Side-chain changes in a minibinder designed against a TlpA family protein disulfide reductase

The target was a bacterial protein disulfide reductase of the TlpA family.

Target sequence: MGTFRIQIYAFALILFCACGSGENFKALNTDEIYNFSYNGFEKELKLNHQKNSFALVFFTKDCGVCKEQISVLKKLINHYDFDFFVVLGDAKDFNDAKEWSFEKNLDLKVFYEKKAVNFLSLAVGGVYGVPVLSFFNQGKMEQKFIGLTPYGILENTIKKIKS

Starting binder sequence: DKVKEKAKELFKKFIKKNKDDKPEVAAYFVLQELASSEYAKDIKYFRKLAELLLKLVFKHYGMSDEEIEKAMKEAGLILESIIELLKQ

Predicted complex (target, then binder):
């Protein structure tokens, strides 16, 4: 009787540990595999098992106003040592995403696989159109921006996170 | 007429939360407030409210009619990006 209950608890503990390990995703422009884990109770997104600060930038290939957002993003990455990850929502495969990244002259990590796009979209509370930029401050969402967001707004957000 | 009165009501509510030294920053966050509201469900009504709210923000900062017209063009790119997003 006691042995059966011990096995159930051990099995449940193994499942909890596995659920807490997060998800591994590949990105363009790196050989590194990125682990993301989301805690819905704490509203906390861990990157590589740490409470990091970074931004997720959601695009689609044919989004007209995203071109202007990319221009702003390039200026920011030239001025600030801050981690930006692109989430490309509608790439068909690796080659499609790679061609898009090259066309945009964008040398950032790009998540394009459906599992990564779905996971990261849910982690920011859903993405129903683009562009969307979500800033995380030590694992907590600092700000989510919808639509074209000006340089000065994003700059102030980076400065707040790094202060 | 009704939309103008609603815009004045929403302006008073939103500007209190979104004060800034720069009018374009205040205007941006007022648009974000509107986009997160129940008024984002009707695109035609949302657009009318947004345009009225932007003008109210710029007038609040003491901008001339000429300055407002220029600022409305610049804010128009942001507004259209939000509208395209809301259609998705």
């Amino acid at each position: 009787m006691g042995t059966f209950r011990i096995q159930i608890y051990a099995f449940a503990l193994i499942l909890f540990c596995a659920c807490g390990s997060g998800e591994n995703f590949k990105a363009l422009n790196t050989d590194e595999i990125y682990n993301f884990s989301y805690n819905g109770f704490e509203k906390e997104l861990k990157l590589n098992h740490q409470k990091n600060s970074f931004a997720l930038v959601f695009f689609t290939k044919d989004c007209g106003v995203c071109k202007e957002q990319i221009s702003v993003l390039k200026k920011l990455i030239n001025h600030y040592d801050f981690d930006f990850f692109v989430v490309l929502g509608d790439a068909k495969d690796f080659n499609d995403a790679k061609e898009w990244s090259f066309e945009k002259n964008l040398d950032l990590k790009v998540f394009y696989e459906k599992k990564a796009v779905n996971f990261l979209s849910l982690a920011v509370g859903g993405v129903y159109g683009v562009p969307v930029l979500s800033f995380f401050n030590q694992g907590k969402m600092e700000q989510k921006f919808i639509g074209l967001t000006p340089y000065g707004i994003l700059e102030n957000t980076i400065k707040k996170i790094k202060s | 007429d009704k939309v103008k009165e609603k815009a004045k009501e929403l302006f008073k509510k939103f500007i209190k939360k979104n004060k800034d030294d720069k009018p374009e920053v205040a205007a941006y966050f007022v648009l974000q407030e509107l986009a997160s509201s129940e008024y984002a469900k009707d695109i035609k009504y949302f657009r009318k409210l947004a345009e009225l709210l932007l003008k109210l923000v710029f007038k609040h900062y003491g901008m001339s009619d000429e300055e407002i017209e220029k600022a409305m063009k610049e804010a128009g790119l942001i507004l259209e990006s939000i509208i395209e997003l809301l259609k998705q």

All structures and binding outcomes described here were predicted by computation, and none was measured.

1. V25L, I82E and L85R together produced looser predicted binding than the starting design, which remained the reference (the best design so far). Originally, binder V25 rested against target I153, I82 grazed target I146 and G147, and L85 lay against target G129, V130 and I146. The variant could not be placed reliably on the target. Bringing charges to this largely apolar surface was a plausible cause, although no single change could be blamed.

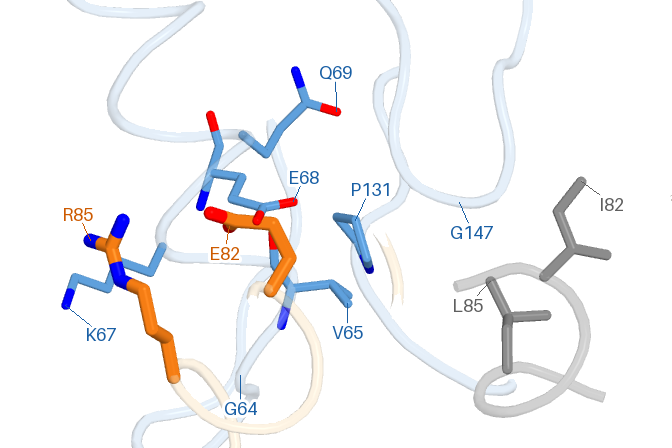
L85R and I82E, overlaid on the earlier pose near target V65, E68, P131 and G147, with old side chains in gray, new ones in orange and target residues in blue. In every panel, a dashed line is a polar contact in that particular model; only those that persist from model to model count as bonds in the text.

2. The effect of I82Y on predicted binding was detrimental. The isoleucine, on the binder's fourth helix, had only brushed target I146 and G147, yet with tyrosine no dependable binding mode emerged. The position may have lacked room for a large ring.

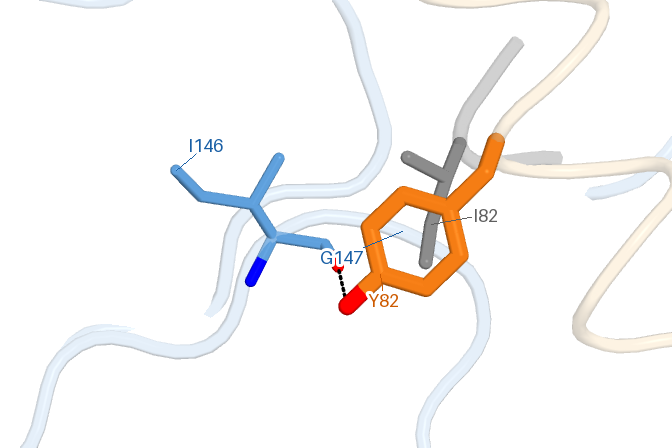
I82Y beside target I146 and G147.

3. This round concerned L85Y: predicted binding improved greatly. The tyrosine, near the end of the fourth helix, kept the leucine's contacts with target G129, V130 and I146 and also reached V132. Its longer, flat side chain probably covered more of this patch of loop and strand. The variant became the reference.

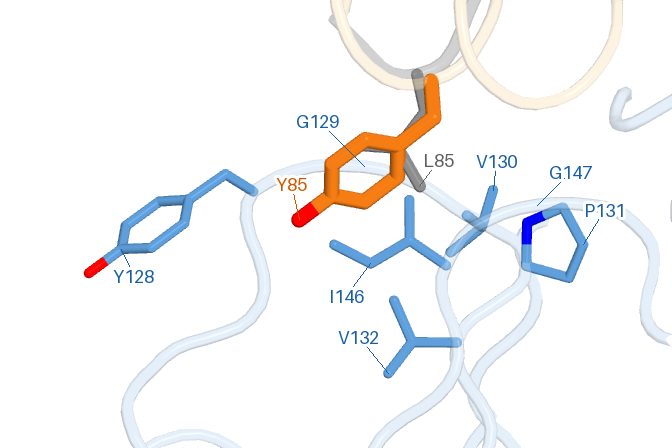
L85Y among target G129, V130, V132 and I146.

4. The change was Y28F, and the binder's modelled hold on the target became much tighter. From the second helix, both rings nestled against target F145, T149, P150 and I153, but phenylalanine gave up the hydrogen bond to T149. That bond may not have repaid the cost of stripping water from a hydroxyl in mostly hydrophobic surroundings. Y28F joined L85Y in the reference.

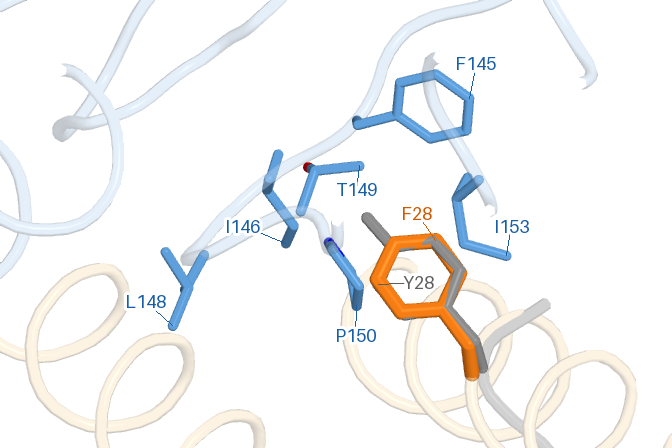
Y28F with target F145, T149, P150 and I153.

5. Y85S, compared with the reference, produced much looser predicted binding. Where the tyrosine had pressed against target G129, V130, V132 and I146, serine only skimmed the surface and fell short of V132. Binder A35 also lost contact with target I146. The result supported the inference that position 85 needed bulk.

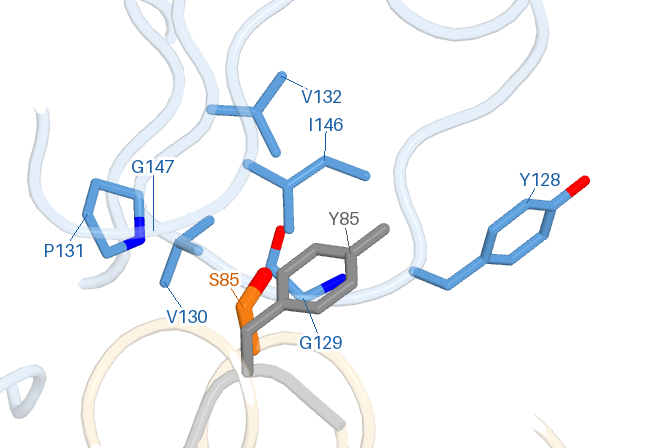
Y85S beside target residues Y128 to V132, I146 and G147.

6. The combined effect of D21E, S36Q and A75Y on predicted binding was unfavorable. Binder positions 21 and 75 made no lasting contact before or after, whereas Q36 newly met target I146. Elsewhere, binder Q32 gained packing against target I146 and binder L77 against target L148, while A35 and Y85 parted from target I146 and V130, respectively. These mixed shifts did not reveal which change was responsible.

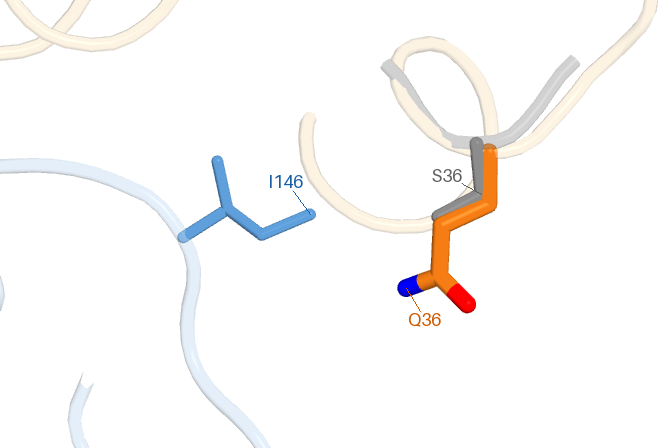
S36Q next to target I146.

7. The change examined here was F29L: predicted binding worsened. The phenylalanine, on the second helix, had spanned target F145 and I153, but leucine reached only I153. Contacts also shifted farther away, with binder Y85 and Q88 gaining target Y128 while losing V130 and G129, respectively. The loss of aromatic packing against F145 offered the simplest explanation.

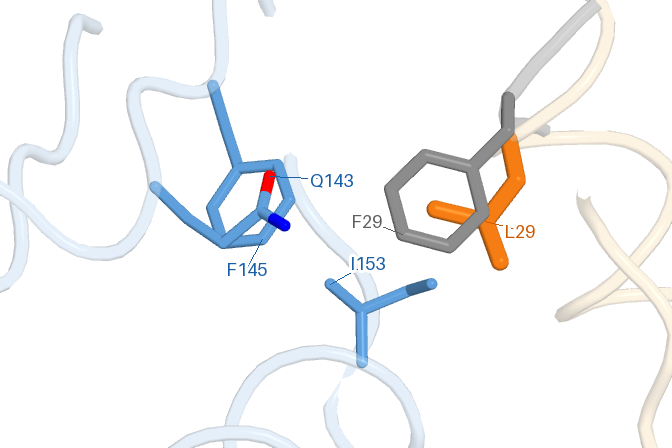
F29L with target Q143, F145 and I153.

8. The change was S81E, and the predicted hold on the target became far looser. The serine had sat against target V65, G147 and L148 and formed a hydrogen bond with the L148 backbone. With glutamate, no credible arrangement of the complex was found. A longer, charged side chain probably could not fit where the fourth helix approached the target so closely.

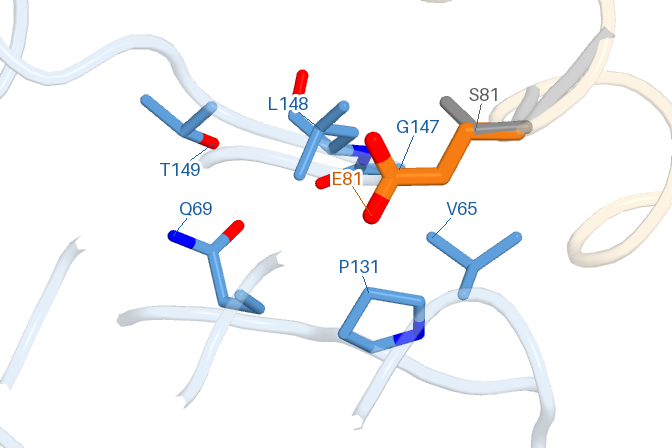
S81E, overlaid on the earlier pose near target V65, G147 and L148.

9. F28W in the binder, set against the reference, produced much weaker predicted binding. Tryptophan retained contact with target F145, T149, P150 and I153 and added a hydrogen bond to the L148 backbone. However, binder F29, A35 and Y85 separated from target F145, I146 and V130, respectively. The larger ring may have displaced the surrounding interface, at a cost the new bond could not offset.

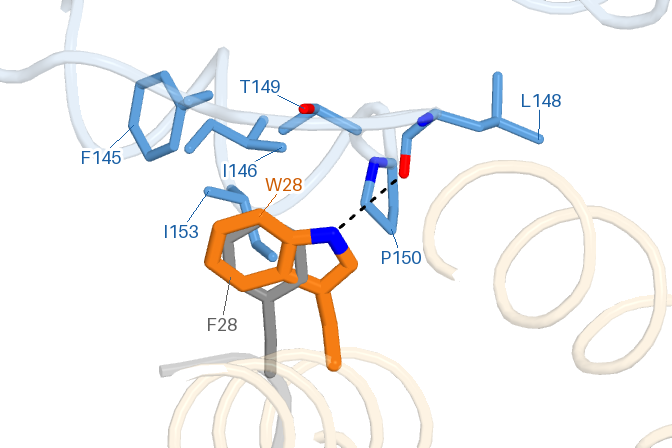
F28W among target F145, L148, T149, P150 and I153.

10. The joint effect of S36Q, F58Y and L77K on predicted binding was favorable. None of the old residues had engaged the target consistently. Binder Q36 now lay against target I146 and hydrogen-bonded to the K144 backbone, while binder K77 touched target L148 and E68, forming a salt bridge with the latter. Binder Q32 also gained contact with target F145, and Y58 remained unengaged. The credit could not be divided, and all three changes entered the reference.

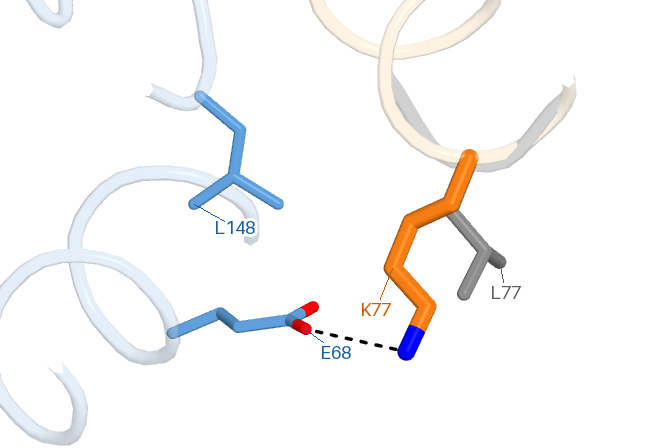
L77K beside target E68 and L148.

11. This round combined Q32M, Y85R and Q88R: predicted binding worsened sharply. In the reference, binder Q32 and Q88 hydrogen-bonded to the target backbone at I146 and V130, respectively, and Y85 covered the nearby apolar patch. The variant's position on the target was too uncertain to assign contacts. Losing the amides, losing the ring or adding neighboring positive charges could each have contributed.

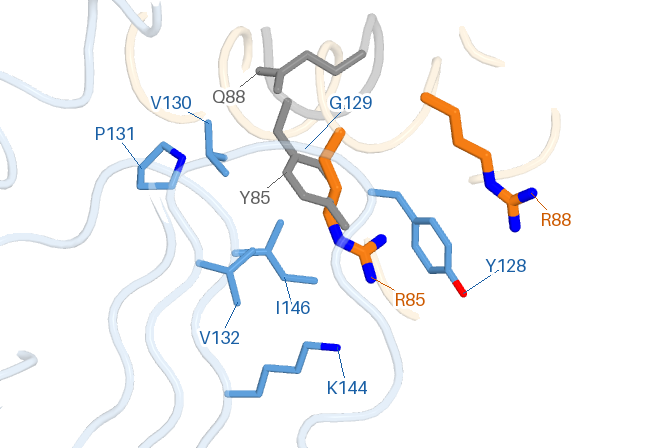
Y85R and Q88R near target G129, V130, V132 and I146.

12. The changes were F28I, K77R and I78Y, and the modelled hold became looser. Binder I28 kept only target I153, giving up F145, T149 and P150. R77 preserved the salt bridge to target E68 but not the lysine's packing, and Y78 added target L148 to the existing contact with P150. Reduced coverage at position 28 was a likely contributor, though this round did not isolate it.

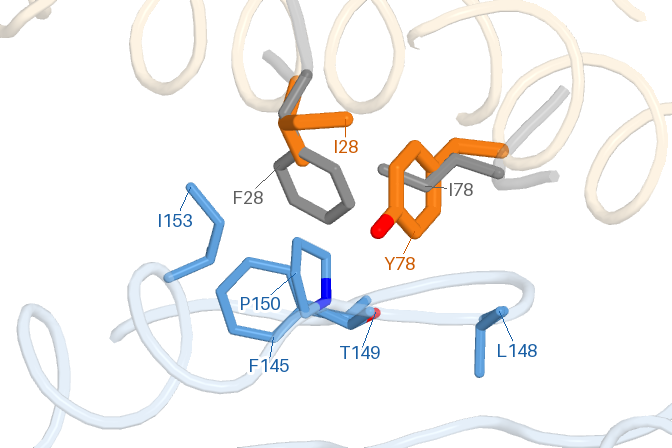
F28I and I78Y with target F145, L148, P150 and I153.

13. F28Y, F29K and Y85L, relative to the reference, produced far looser predicted binding. Y28 restored the hydrogen bond to target T149, K29 lost the ring's contacts with target F145 and I153, and L85 no longer reached target V132. The outcome was consistent with the reversal of rounds 3 and 4, so the lysine's own share remained unknown.

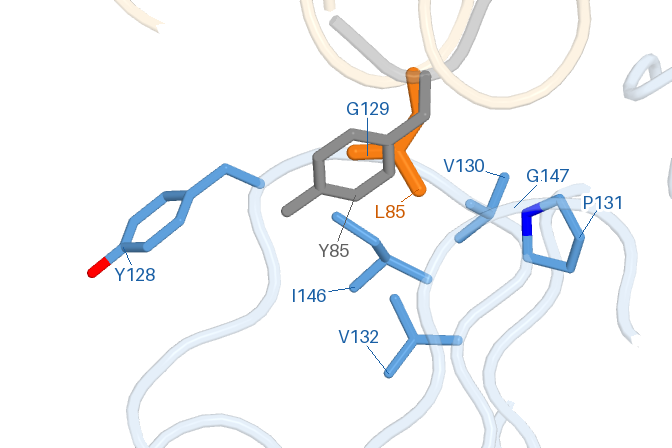
Y85L among target G129, V130, V132 and I146.

14. The effect of F28V on computed binding was detrimental. Like isoleucine, valine touched only target I153, and no longer F145, T149 or P150. New contacts elsewhere, including binder F29 with target Q143 and a hydrogen bond from Y85 to the target's Y128 backbone, did not compensate. This single change suggested that a short, branched side chain could not replace the ring, even though it was hydrophobic.

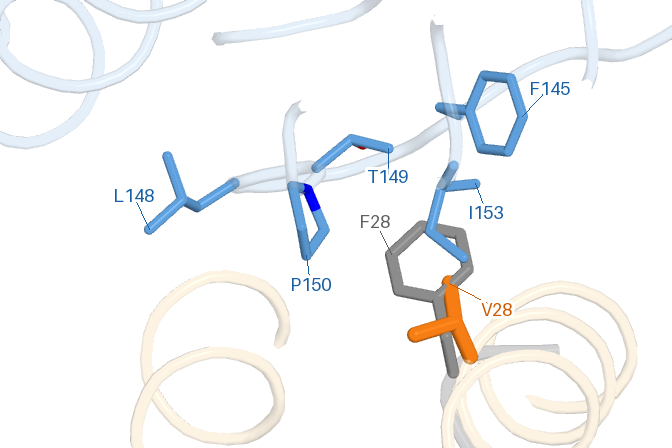
F28V with target F145, T149, P150 and I153.

15. Under examination here were Q36K, I82N and E84D: predicted binding declined. K36 reproduced the glutamine's contacts with target K144 and I146. Binder I82 had by now settled against target I146, which N82 merely grazed, and D84 lost the glutamate's marginal contact with target V65. Binder Y85 also slipped from target V132. Poorer packing along the fourth helix was a possible cause, but the changes were not separated.

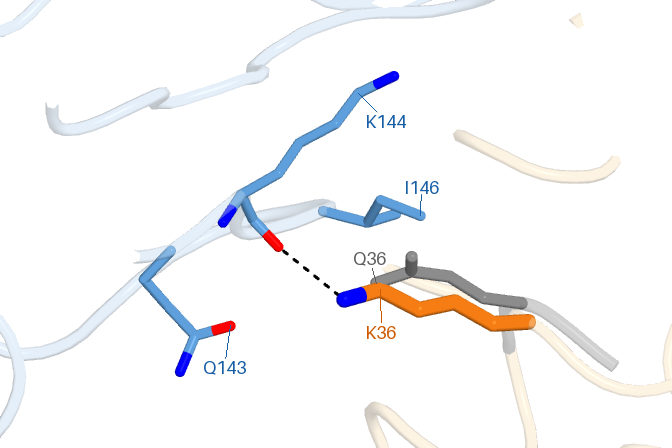
Q36K beside target Q143, K144 and I146.

16. The change was Q88V, and the binder's predicted grip loosened. At the binder's C-terminus, valine still touched target G129, but the hydrogen bond to the V130 backbone disappeared. A longer, polar side chain appeared better suited to the exposed backbone of this target loop.

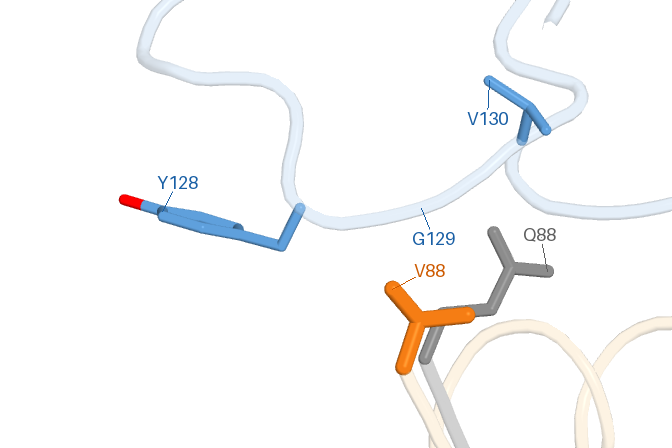
Q88V next to target Y128, G129 and V130.

17. F28Y, Q36Y and K77L, compared with the reference, produced much looser predicted binding. Y28 again hydrogen-bonded to target T149. Y36 kept the bond to the target's K144 backbone but lost I146, L77 let go of target E68 and L148, and binder Q32 parted from target F145. Round 4 made the returning hydroxyl at position 28 a suspect, without clearing the other changes.

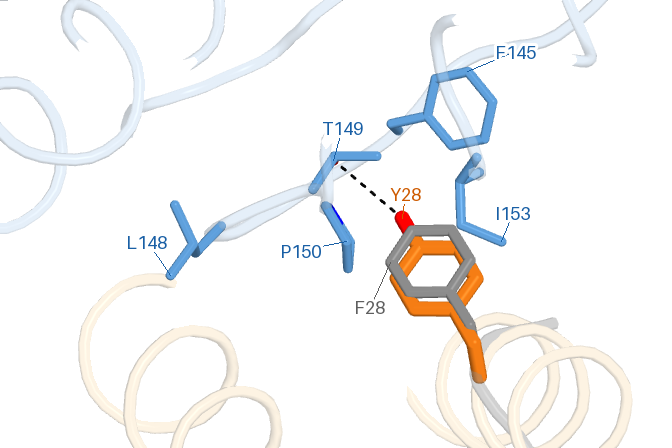
F28Y among target F145, T149, P150 and I153.

18. The effect of K77D on predicted binding was roughly neutral, and the reference was retained. Aspartate made no stable contact, forfeiting both the salt bridge with target E68 and the packing against E68 and L148. Tolerance of this charge reversal implied that those interactions contributed little. The gain in round 10 may therefore have come from Q36, Y58 or the removal of L77.

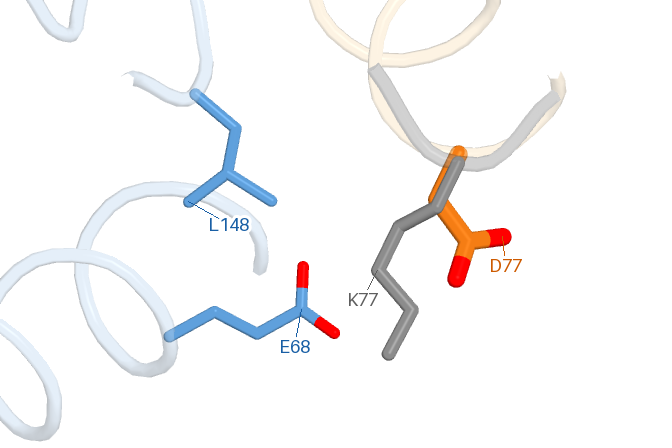
K77D with target E68 and L148.

The best design overall was that of round 10, which carried Y28F, S36Q, F58Y, L77K and L85Y. Its interface was modelled with confidence, and it was predicted to bind far better than the starting design.

Final binder sequence: DKVKEKAKELFKKFIKKNKDDKPEVAAFFVLQELAQSEYAKDIKYFRKLAELLLKLVYKHYGMSDEEIEKAMKEAGKILESIIEYLKQ

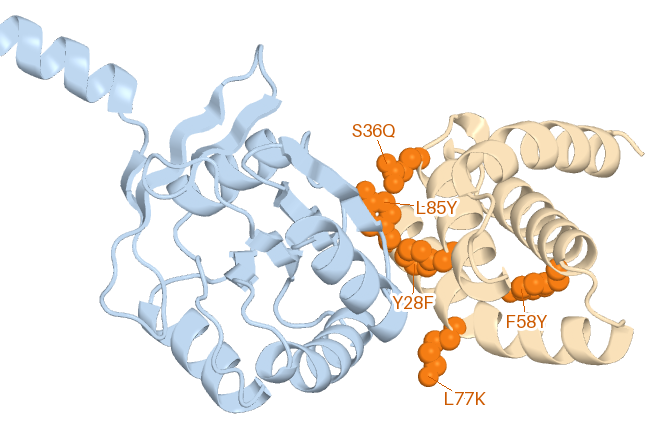
The final complex, with the target in pale blue, the binder in pale orange and the side chains that differ from the start as orange spheres.

Taken together, the predictions favored aromatic packing from the binder's second and fourth helices. Position 28 did best with phenylalanine against target F145, T149, P150 and I153, and position 29 preferred phenylalanine to leucine beside it. Position 85 did best with tyrosine across target G129, V130, V132 and I146. Binder V25, I78 and I82 supplied further apolar contacts, although their individual worth was less clear.

Around this core, the predictions favored polar side chains at positions that bonded to the target backbone: a small serine at 81 for L148 and glutamine at 88 for V130. Glutamines at 32 and 36, bonding to target I146 and K144, fitted the same pattern but were never tested alone, and the salt bridge from position 77 appeared dispensable. The predictions argued against tyrosine or tryptophan at 28 despite their added hydrogen bonds, against smaller side chains at 28, 29 or 85, and against glutamate at 81 or tyrosine at 82. On the weaker evidence of combined changes, they also discouraged charges at 29, 82 and 85.